# Swaps in a minibinder against a Caldilineaceae MoaD/ThiS family protein

Target, a MoaD/ThiS family protein from Caldilineaceae: MEVRLFATLRPIVGGPSVQLTAGPGDSVRALLDELIATWPDLKRELFDAGGQLHNNIHVFINGRDVRYLDGLDMAIPEDAEIRIFPPVGGGALVKPPEASKPGPQVHDYYGVPDWLMVEYLEDLGARQTSPFVMEADDWRAVIRKAAQKGIGSLKVGGSTVTFTGDPTALNVMFEKLHWKTLRGGG

Starting design, a 63-residue minibinder: GVEEELKEMQKTEDFLMHILNIALYNSKKRGYDNEEDLKRIDKVYKALMKQDEEIDEFVRKNQ

Predicted structure:
Amino acid sequence: MEVRLFATLRPIVGGPSVQLTAGPGDSVRALLDELIATWPDLKRELFDAGGQLHNNIHVFINGRDVRYLDGLDMAIPEDAEIRIFPPVGGGALVKPPEASKPGPQVHDYYGVPDWLMVEYLEDLGARQTSPFVMEADDWRAVIRKAAQKGIGSLKVGGSTVTFTGDPTALNVMFEKLHWKTLRGGG
Amino acid sequence: GVEEELKEMQKTEDFLMHILNIALYNSKKRGYDNEEDLKRIDKVYKALMKQDEEIDEFVRKNQ
Repeated sequence: MEVRLFATLRPIVGGPSVQLTAGPGDSVRALLDELIATWPDLKRELFDAGGQLHNNIHVFINGRDVRYLDGLDMAIPEDAEIRIFPPVGGGALVKPPEASKPGPQVHDYYGVPDWLMVEYLEDLGARQTSPFVMEADDWRAVIRKAAQKGIGSLKVGGSTVTFTGDPTALNVMFEKLHWKTLRGGG
Repeated sequence: GVEEELKEMQKTEDFLMHILNIALYNSKKRGYDNEEDLKRIDKVYKALMKQDEEIDEFVRKNQ
């Protein structure tokens, strides 16, 4: 059957899709095993060292992530459309922001609502000192809703964050925050 | 040029994949059965599929 791969997975297989001998009635796991047997460089991209699917790898069957279905041991349905998504396509090529001065910097984080940005910054050692105001020892962040971005009929919101503080501390935090947004929170 | 346009189309697809990953994370954190979250995932997924089809069409037309 055809399997469609996205972003950083495409160079590994040499195109946007592949043909596998697995099909309806086989398990999703059997399909993934054939995929890795054919392209061994996919193994580290799809599975962790313990043989579990990376938390930020998503296998969609007919528009549903297998984690919302019966998981990798489910049988592939008739007429299945299978798509495999890595964490973020070009996100690994995008650099985090860099501070050189303690003055304010404004950065947009589309897809990350203000409540999730609070959670991300708490994980990085900040505390919420008032609604959507985050403080750490050497930096401060003020979170507001981003202006919406349109892609066709889709409207995408997110967070716009104003950072101030020590440039060295900010740059450590920016690297970690960038990684969180690339992994979808993971 | 053709290469620059393809690059911009790929950037849009990469952005949509990022939004999809975040939407999935939000749904997980709110218990997988939130109707608004599931509708959001579906909208983003469909936008991504449309973008990917447009990239395929563009590549095919410029072979």

The site combined a largely aromatic surface (target Phe6, His58, Phe60, Tyr68 and Phe85) with hydrophobic patches around Trp115 and Ile151, and included the charged Arg4, Arg10 and Glu119. The binder's first helix made most of the contacts, supported by the second.

All structures and all shifts in binding came from computation, and none was checked by experiment. Each mutant was built on, and compared with, the best design up to that point: the incumbent.

## K29E

K29E left computed binding about level and was not kept. Binder Lys29, in the first helix, had formed a salt bridge with target Glu119. Glutamate found no lasting partner, and binder Tyr25 lost contact with target Leu116. The salt bridge apparently contributed little.

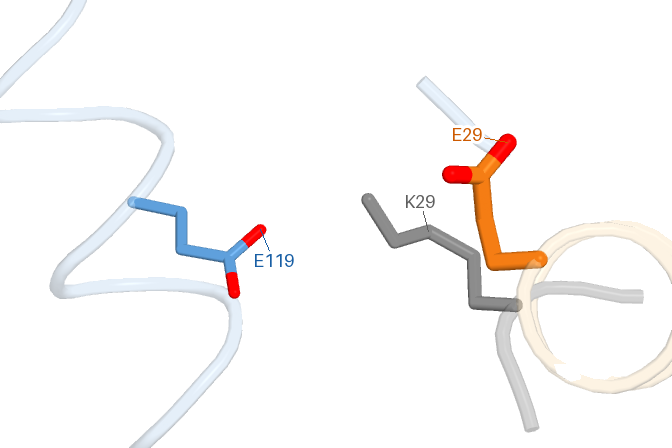
K29E beside target Glu119, with the old side chain in gray, the new one in orange and the target in blue. Each close-up shows one of several predicted models, with close polar atoms joined by dashes; the text counts only contacts that most of the models share.

## Q10S

The Q10S mutant tied with the starting design in the prediction and was set aside. Binder Gln10, in the first helix, had only grazed target Arg10, so there was probably little to lose when the shorter serine fell out of contact.

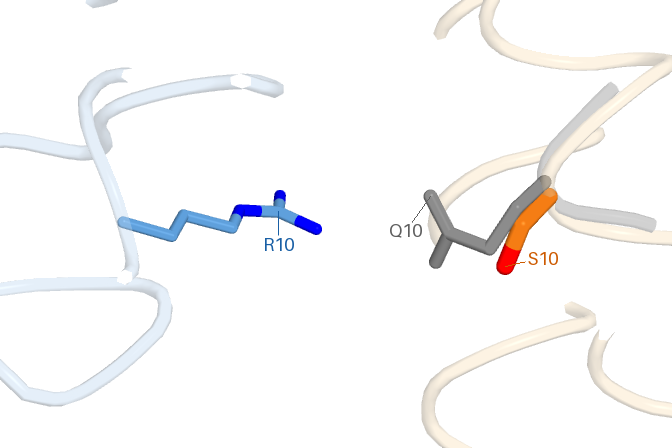
Q10S near target Arg10.

## L24E+D56F

L24E+D56F brought a large predicted loss and was dropped. In the first helix, binder Leu24 had nestled against target His58, Phe60 and Tyr68. Glutamate lay instead against Arg64, Asp65 and Tyr68, close to the negative charge of Asp65.

In the second helix, binder Asp56 gave up its salt bridge with target Arg4, and phenylalanine merely brushed Arg10 and Pro16. Binder Glu13 also lost its bridge to Arg10. Lost packing and charge repulsion at position 24 were plausible causes, but neither swap was tested alone.

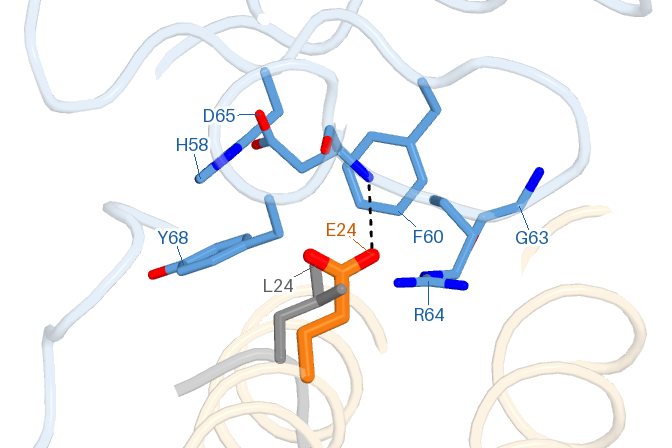
L24E among target His58, Phe60, Arg64, Asp65 and Tyr68.

## N21F

N21F brought a predicted gain, and this mutant became the incumbent. Binder Asn21, in the first helix, had hydrogen-bonded to the backbone of target Pro86 and Pro87. Phenylalanine rested against both prolines, His58 and Phe85. Elsewhere, binder Ser27 settled against target Tyr68, while binder Met17 and Leu20 lost touch with Pro86 and Phe85, respectively.

Burying an amide costs it its bonds to water, so the gain may have owed as much to removing asparagine as to adding a ring.

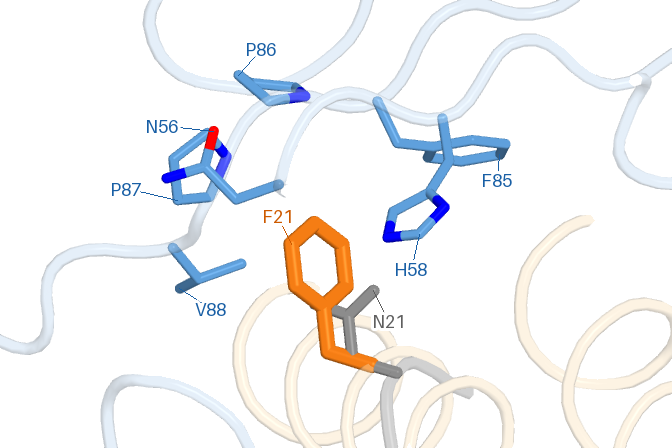
N21F with target His58, Phe85, Pro86 and Pro87.

## L20Y

With L20Y, computed binding went down sharply, and the incumbent stayed. Like the leucine it replaced in the first helix, tyrosine contacted target Phe60, and it added a hydrogen bond to the Gly63 backbone. Binder Phe21 also reached Phe60.

However, binder Met17 came away from target Phe6 and Ala7, and binder Glu13 lost its salt bridge with Arg10. The larger side chain may have shifted the helix at the expense of its neighbours.

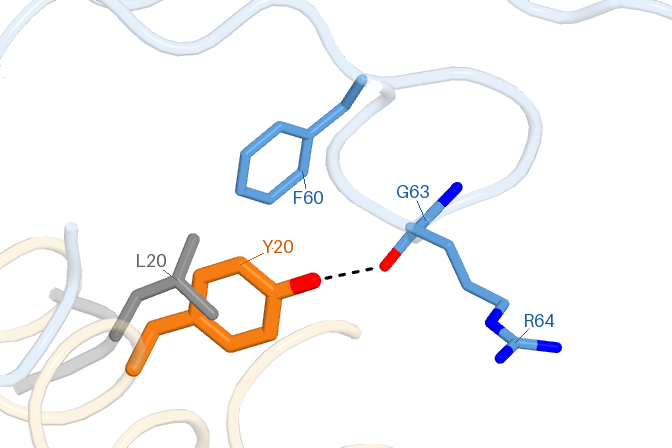
L20Y beside target Phe60, Gly63 and Arg64.

## S27N

S27N came out behind in the prediction and was discarded. At this position late in the first helix, both serine and asparagine touched target Tyr68 and hydrogen-bonded to it. Binder Met17 lost a contact with target Val88, some distance away, but the contacts offered no clear explanation.

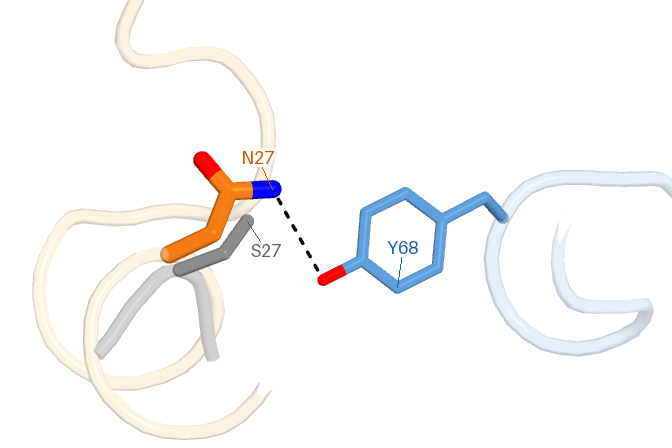
S27N next to target Tyr68.

## L38Q

The L38Q mutant fell far behind in the prediction and was not kept. Binder Leu38, in the second helix, had leaned on target Tyr68, whereas glutamine only skimmed Arg64. Binder Leu24 and Ser27 also lost their packing against Tyr68, and binder Arg40 lost its hydrogen bond to the target Lys155 backbone. Leucine probably supported a hydrophobic cluster around Tyr68 that a polar amide could not sustain.

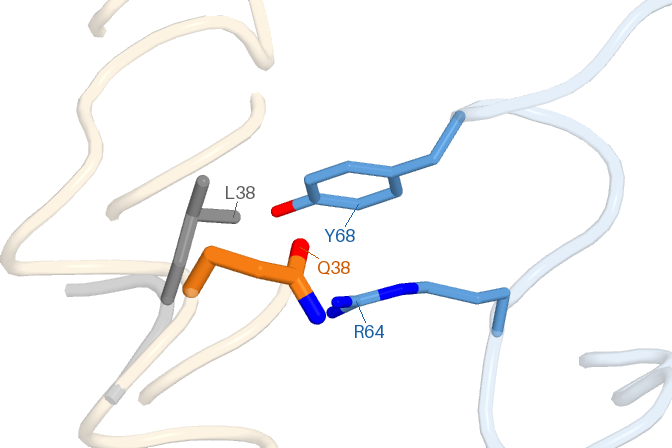
L38Q with target Arg64 and Tyr68.

## Y32E

Computed binding went down with Y32E, so tyrosine stayed. This binder loop position contacted target Tyr68 before and after the swap. Binder Tyr25 moved from target Gly184 and Gly185 to Arg183, and binder Phe21 picked up Val88. A carboxylate, which prefers water, may have been a poor neighbour for the Tyr68 ring.

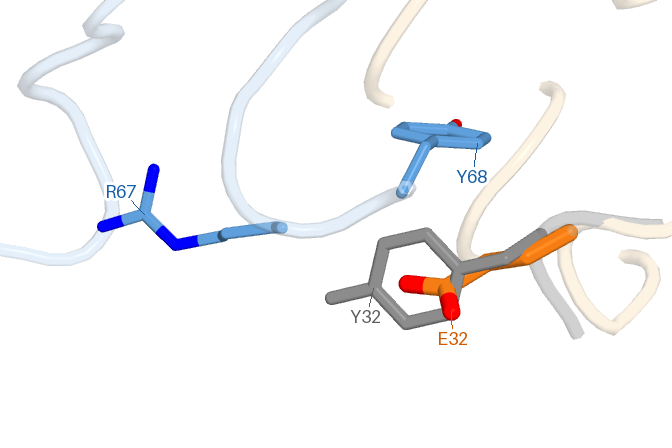
Y32E near target Arg67 and Tyr68.

## N26I+M49V

N26I+M49V came out ahead in the prediction, and both swaps joined N21F in the incumbent. In the first helix, binder Asn26 had touched target Pro113 and Trp115, and isoleucine extended this to Leu116. In the second, binder Met49 had spanned target Phe6, Arg83 and Phe85, while valine retained only Arg83. Binder Leu20 regained Phe85, and binder Ile41 lost Tyr68.

A better hydrophobic match at position 26 was a plausible reason, although the contributions of the two swaps could not be separated.

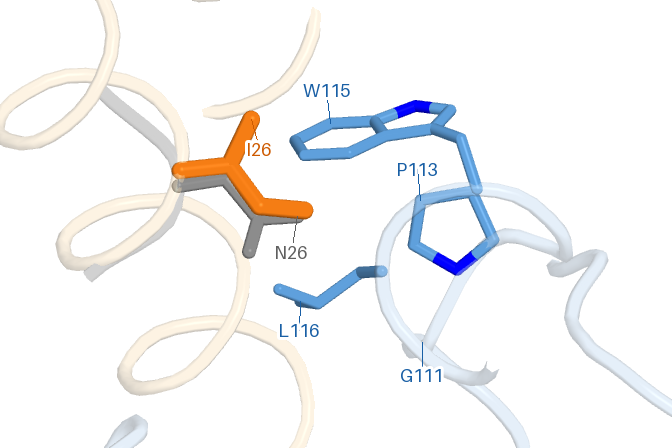
N26I with target Gly111, Pro113, Trp115 and Leu116.

## Y25H

Y25H made no clear difference to computed binding and was not adopted. Binder Tyr25, in the first helix, had lain against target Leu116, Tyr120, Gly184 and Gly185. Histidine kept only the glycines but hydrogen-bonded to the Gly184 backbone, which perhaps offset the reduced packing.

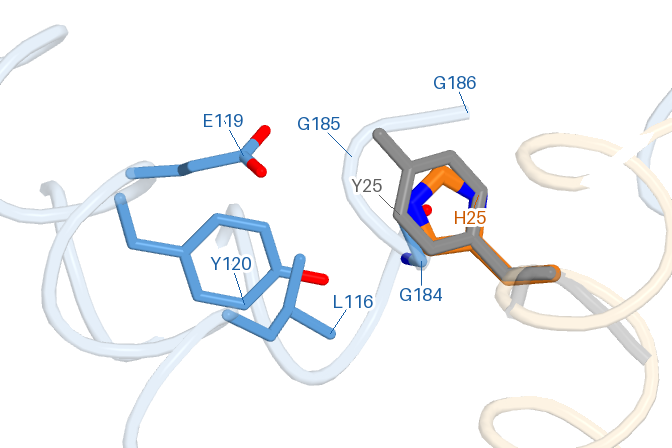
Y25H among target Leu116, Tyr120, Gly184 and Gly185.

## M17I

Computed binding went up with M17I, which was carried into the incumbent. Binder Met17, in the first helix, had contacted target Phe6, Ala7, Phe85 and Pro86. Isoleucine kept both phenylalanines and exchanged the others for Val88. Binder Asp14 also gained target Val88, and binder Phe21 gained Asn56. The shorter, less flexible side chain may have seated this stretch of helix more snugly.

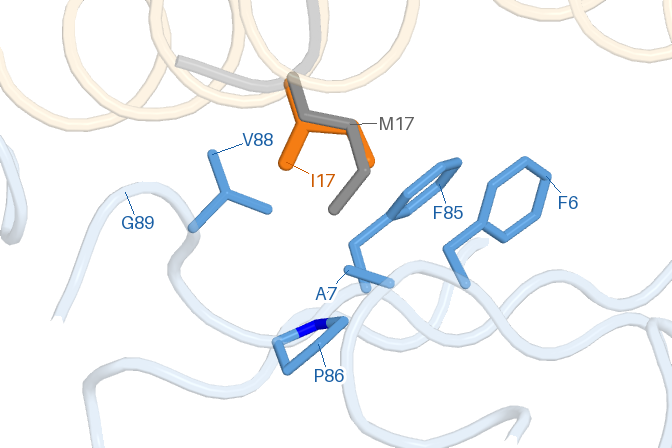
M17I with target Phe6, Ala7, Phe85, Pro86 and Val88.

## D52G

D52G finished about even in the prediction, leaving the incumbent in place. Binder Asp52, in the second helix, had formed salt bridges with target Arg4 and Arg10 and touched Phe6. Glycine scarcely reached Phe6 or Arg10. Binder Glu13 and Ile17 lost Phe6, and Ile17 also lost Phe85.

Neighbours may have compensated: binder Asp56 bridged to target Arg10, binder Leu48 met Phe6, and Glu13 hydrogen-bonded to the target Ala7 backbone.

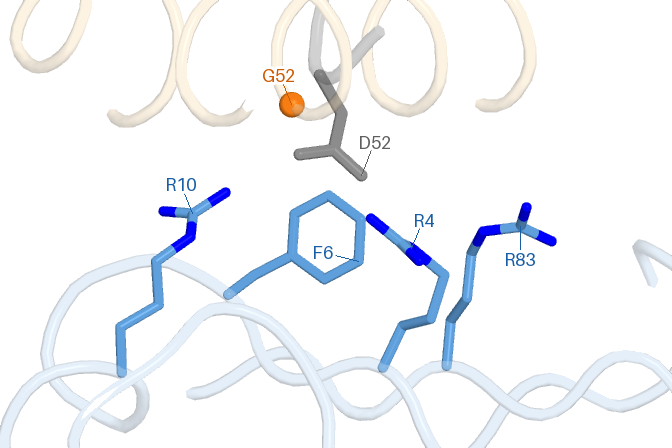
D52G near target Arg4, Phe6, Arg10 and Arg83.

## K43V

K43V gave neither a predicted gain nor a loss and was left out. Lysine and valine alike made only glancing contact with target Leu154, suggesting that this second-helix position was peripheral.

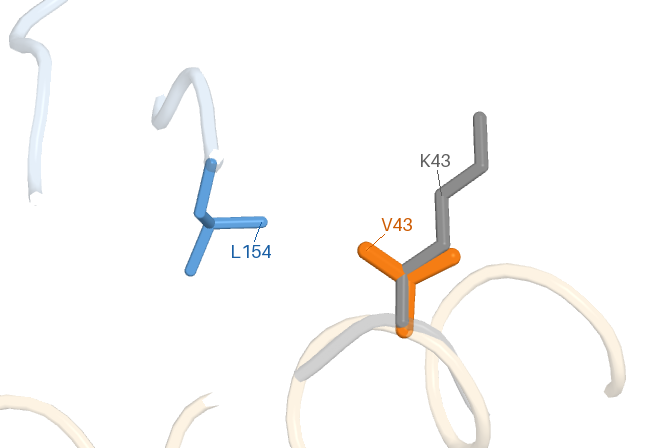
K43V beside target Leu154.

## F21S

With F21S, computed binding held roughly steady, and the incumbent kept phenylalanine. Binder Phe21 had covered target Asn56, His58, Phe85, Pro86 and Pro87, while serine just brushed His58 and Leu182.

The contacts did not explain why so much packing was dispensable. The result fitted the idea that N21F had helped by removing asparagine, though the surrounding design had changed since then.

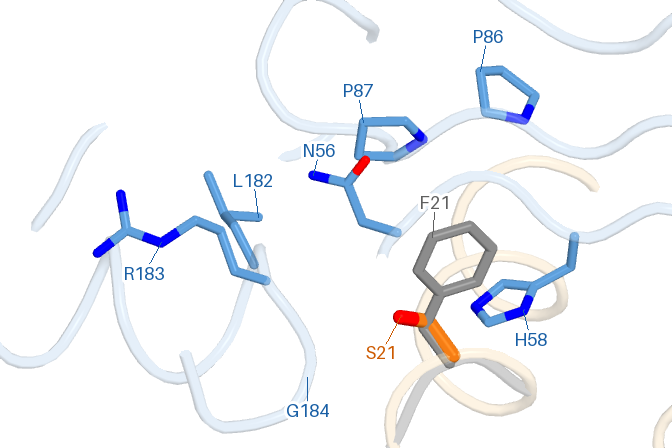
F21S among target Asn56, His58, Pro86, Pro87 and Leu182.

## R30E

The R30E mutant drew level in the prediction and was not retained. At the end of the binder's first helix, either side chain only skirted target Trp115, which probably made the charge there unimportant.

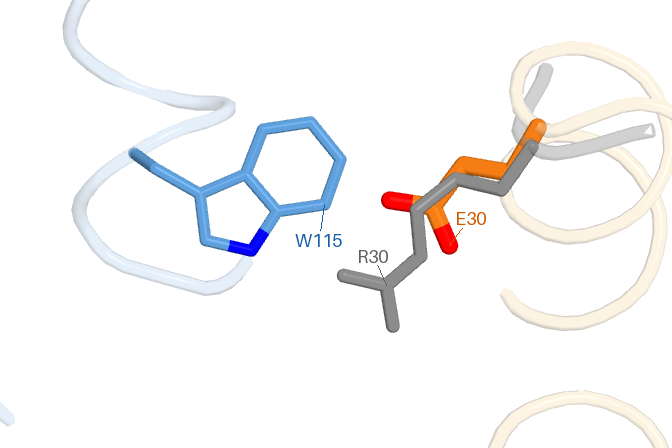
R30E near target Trp115.

## T12W+Y32V

T12W+Y32V left computed binding essentially unchanged, and neither swap was kept. Binder Thr12, in the first helix, had contacted target Ile151, and tryptophan added Lys149. In the loop, valine preserved the contact with target Tyr68. Binder Arg30 and Ile41 settled onto target Trp115 and Tyr68, respectively, while binder Phe15 lost Val156. Position 32 seemed not to require a ring, although opposing effects of the swaps could have cancelled.

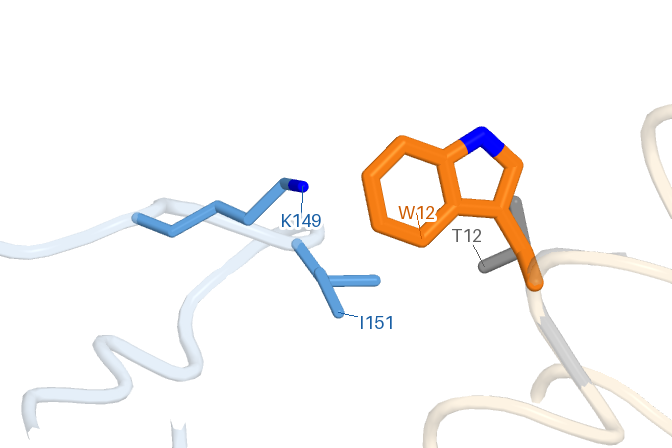
T12W with target Lys149 and Ile151.

## M17I+N21F+N26I+M49V

The best design carried M17I+N21F+N26I+M49V. It came out far ahead of the start in the prediction, with a confidently modelled interface.

Final sequence: GVEEELKEMQKTEDFLIHILFIALYISKKRGYDNEEDLKRIDKVYKALVKQDEEIDEFVRKNQ

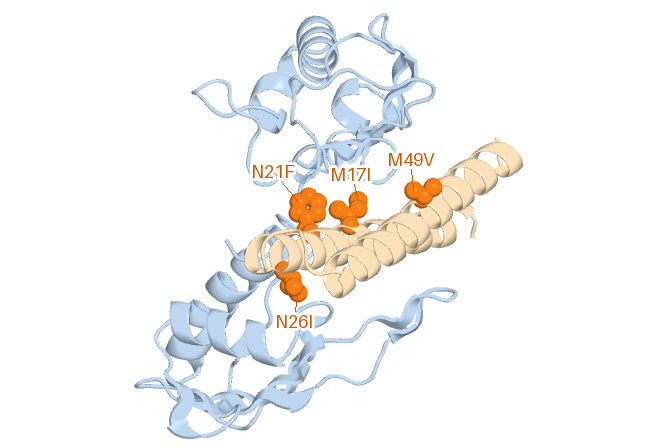
The final complex, with the target in pale blue, the binder in pale orange and side chains that differ from the start as orange spheres.

## What the predictions favored

The predictions favored aliphatic binder side chains on the target's aromatic surface: Ile17 against Phe6 and Phe85, Leu20 against Phe60 and Phe85, and Leu38 against Tyr68. Leu24 against His58, Phe60 and Tyr68, and Ile26 against the Trp115 patch, fitted this pattern, though their evidence came from paired swaps. Binder Phe15, Ile19 and Tyr45 supplied further packing but were never varied.

On the binder, phenylalanine was preferred to asparagine at position 21, with serine doing about as well as phenylalanine, and serine was preferred to asparagine at 27. Positions 10, 25, 29, 30, 43 and 52 tolerated the swaps tried, even where salt bridges disappeared.

The predictions argued against tyrosine at 20, glutamine at 38, glutamate at 32 and probably glutamate at 24. They favored keeping the cluster around target Tyr68 hydrophobic and uncharged, and did not reward an added hydrogen bond at position 20 when neighbouring contacts were lost.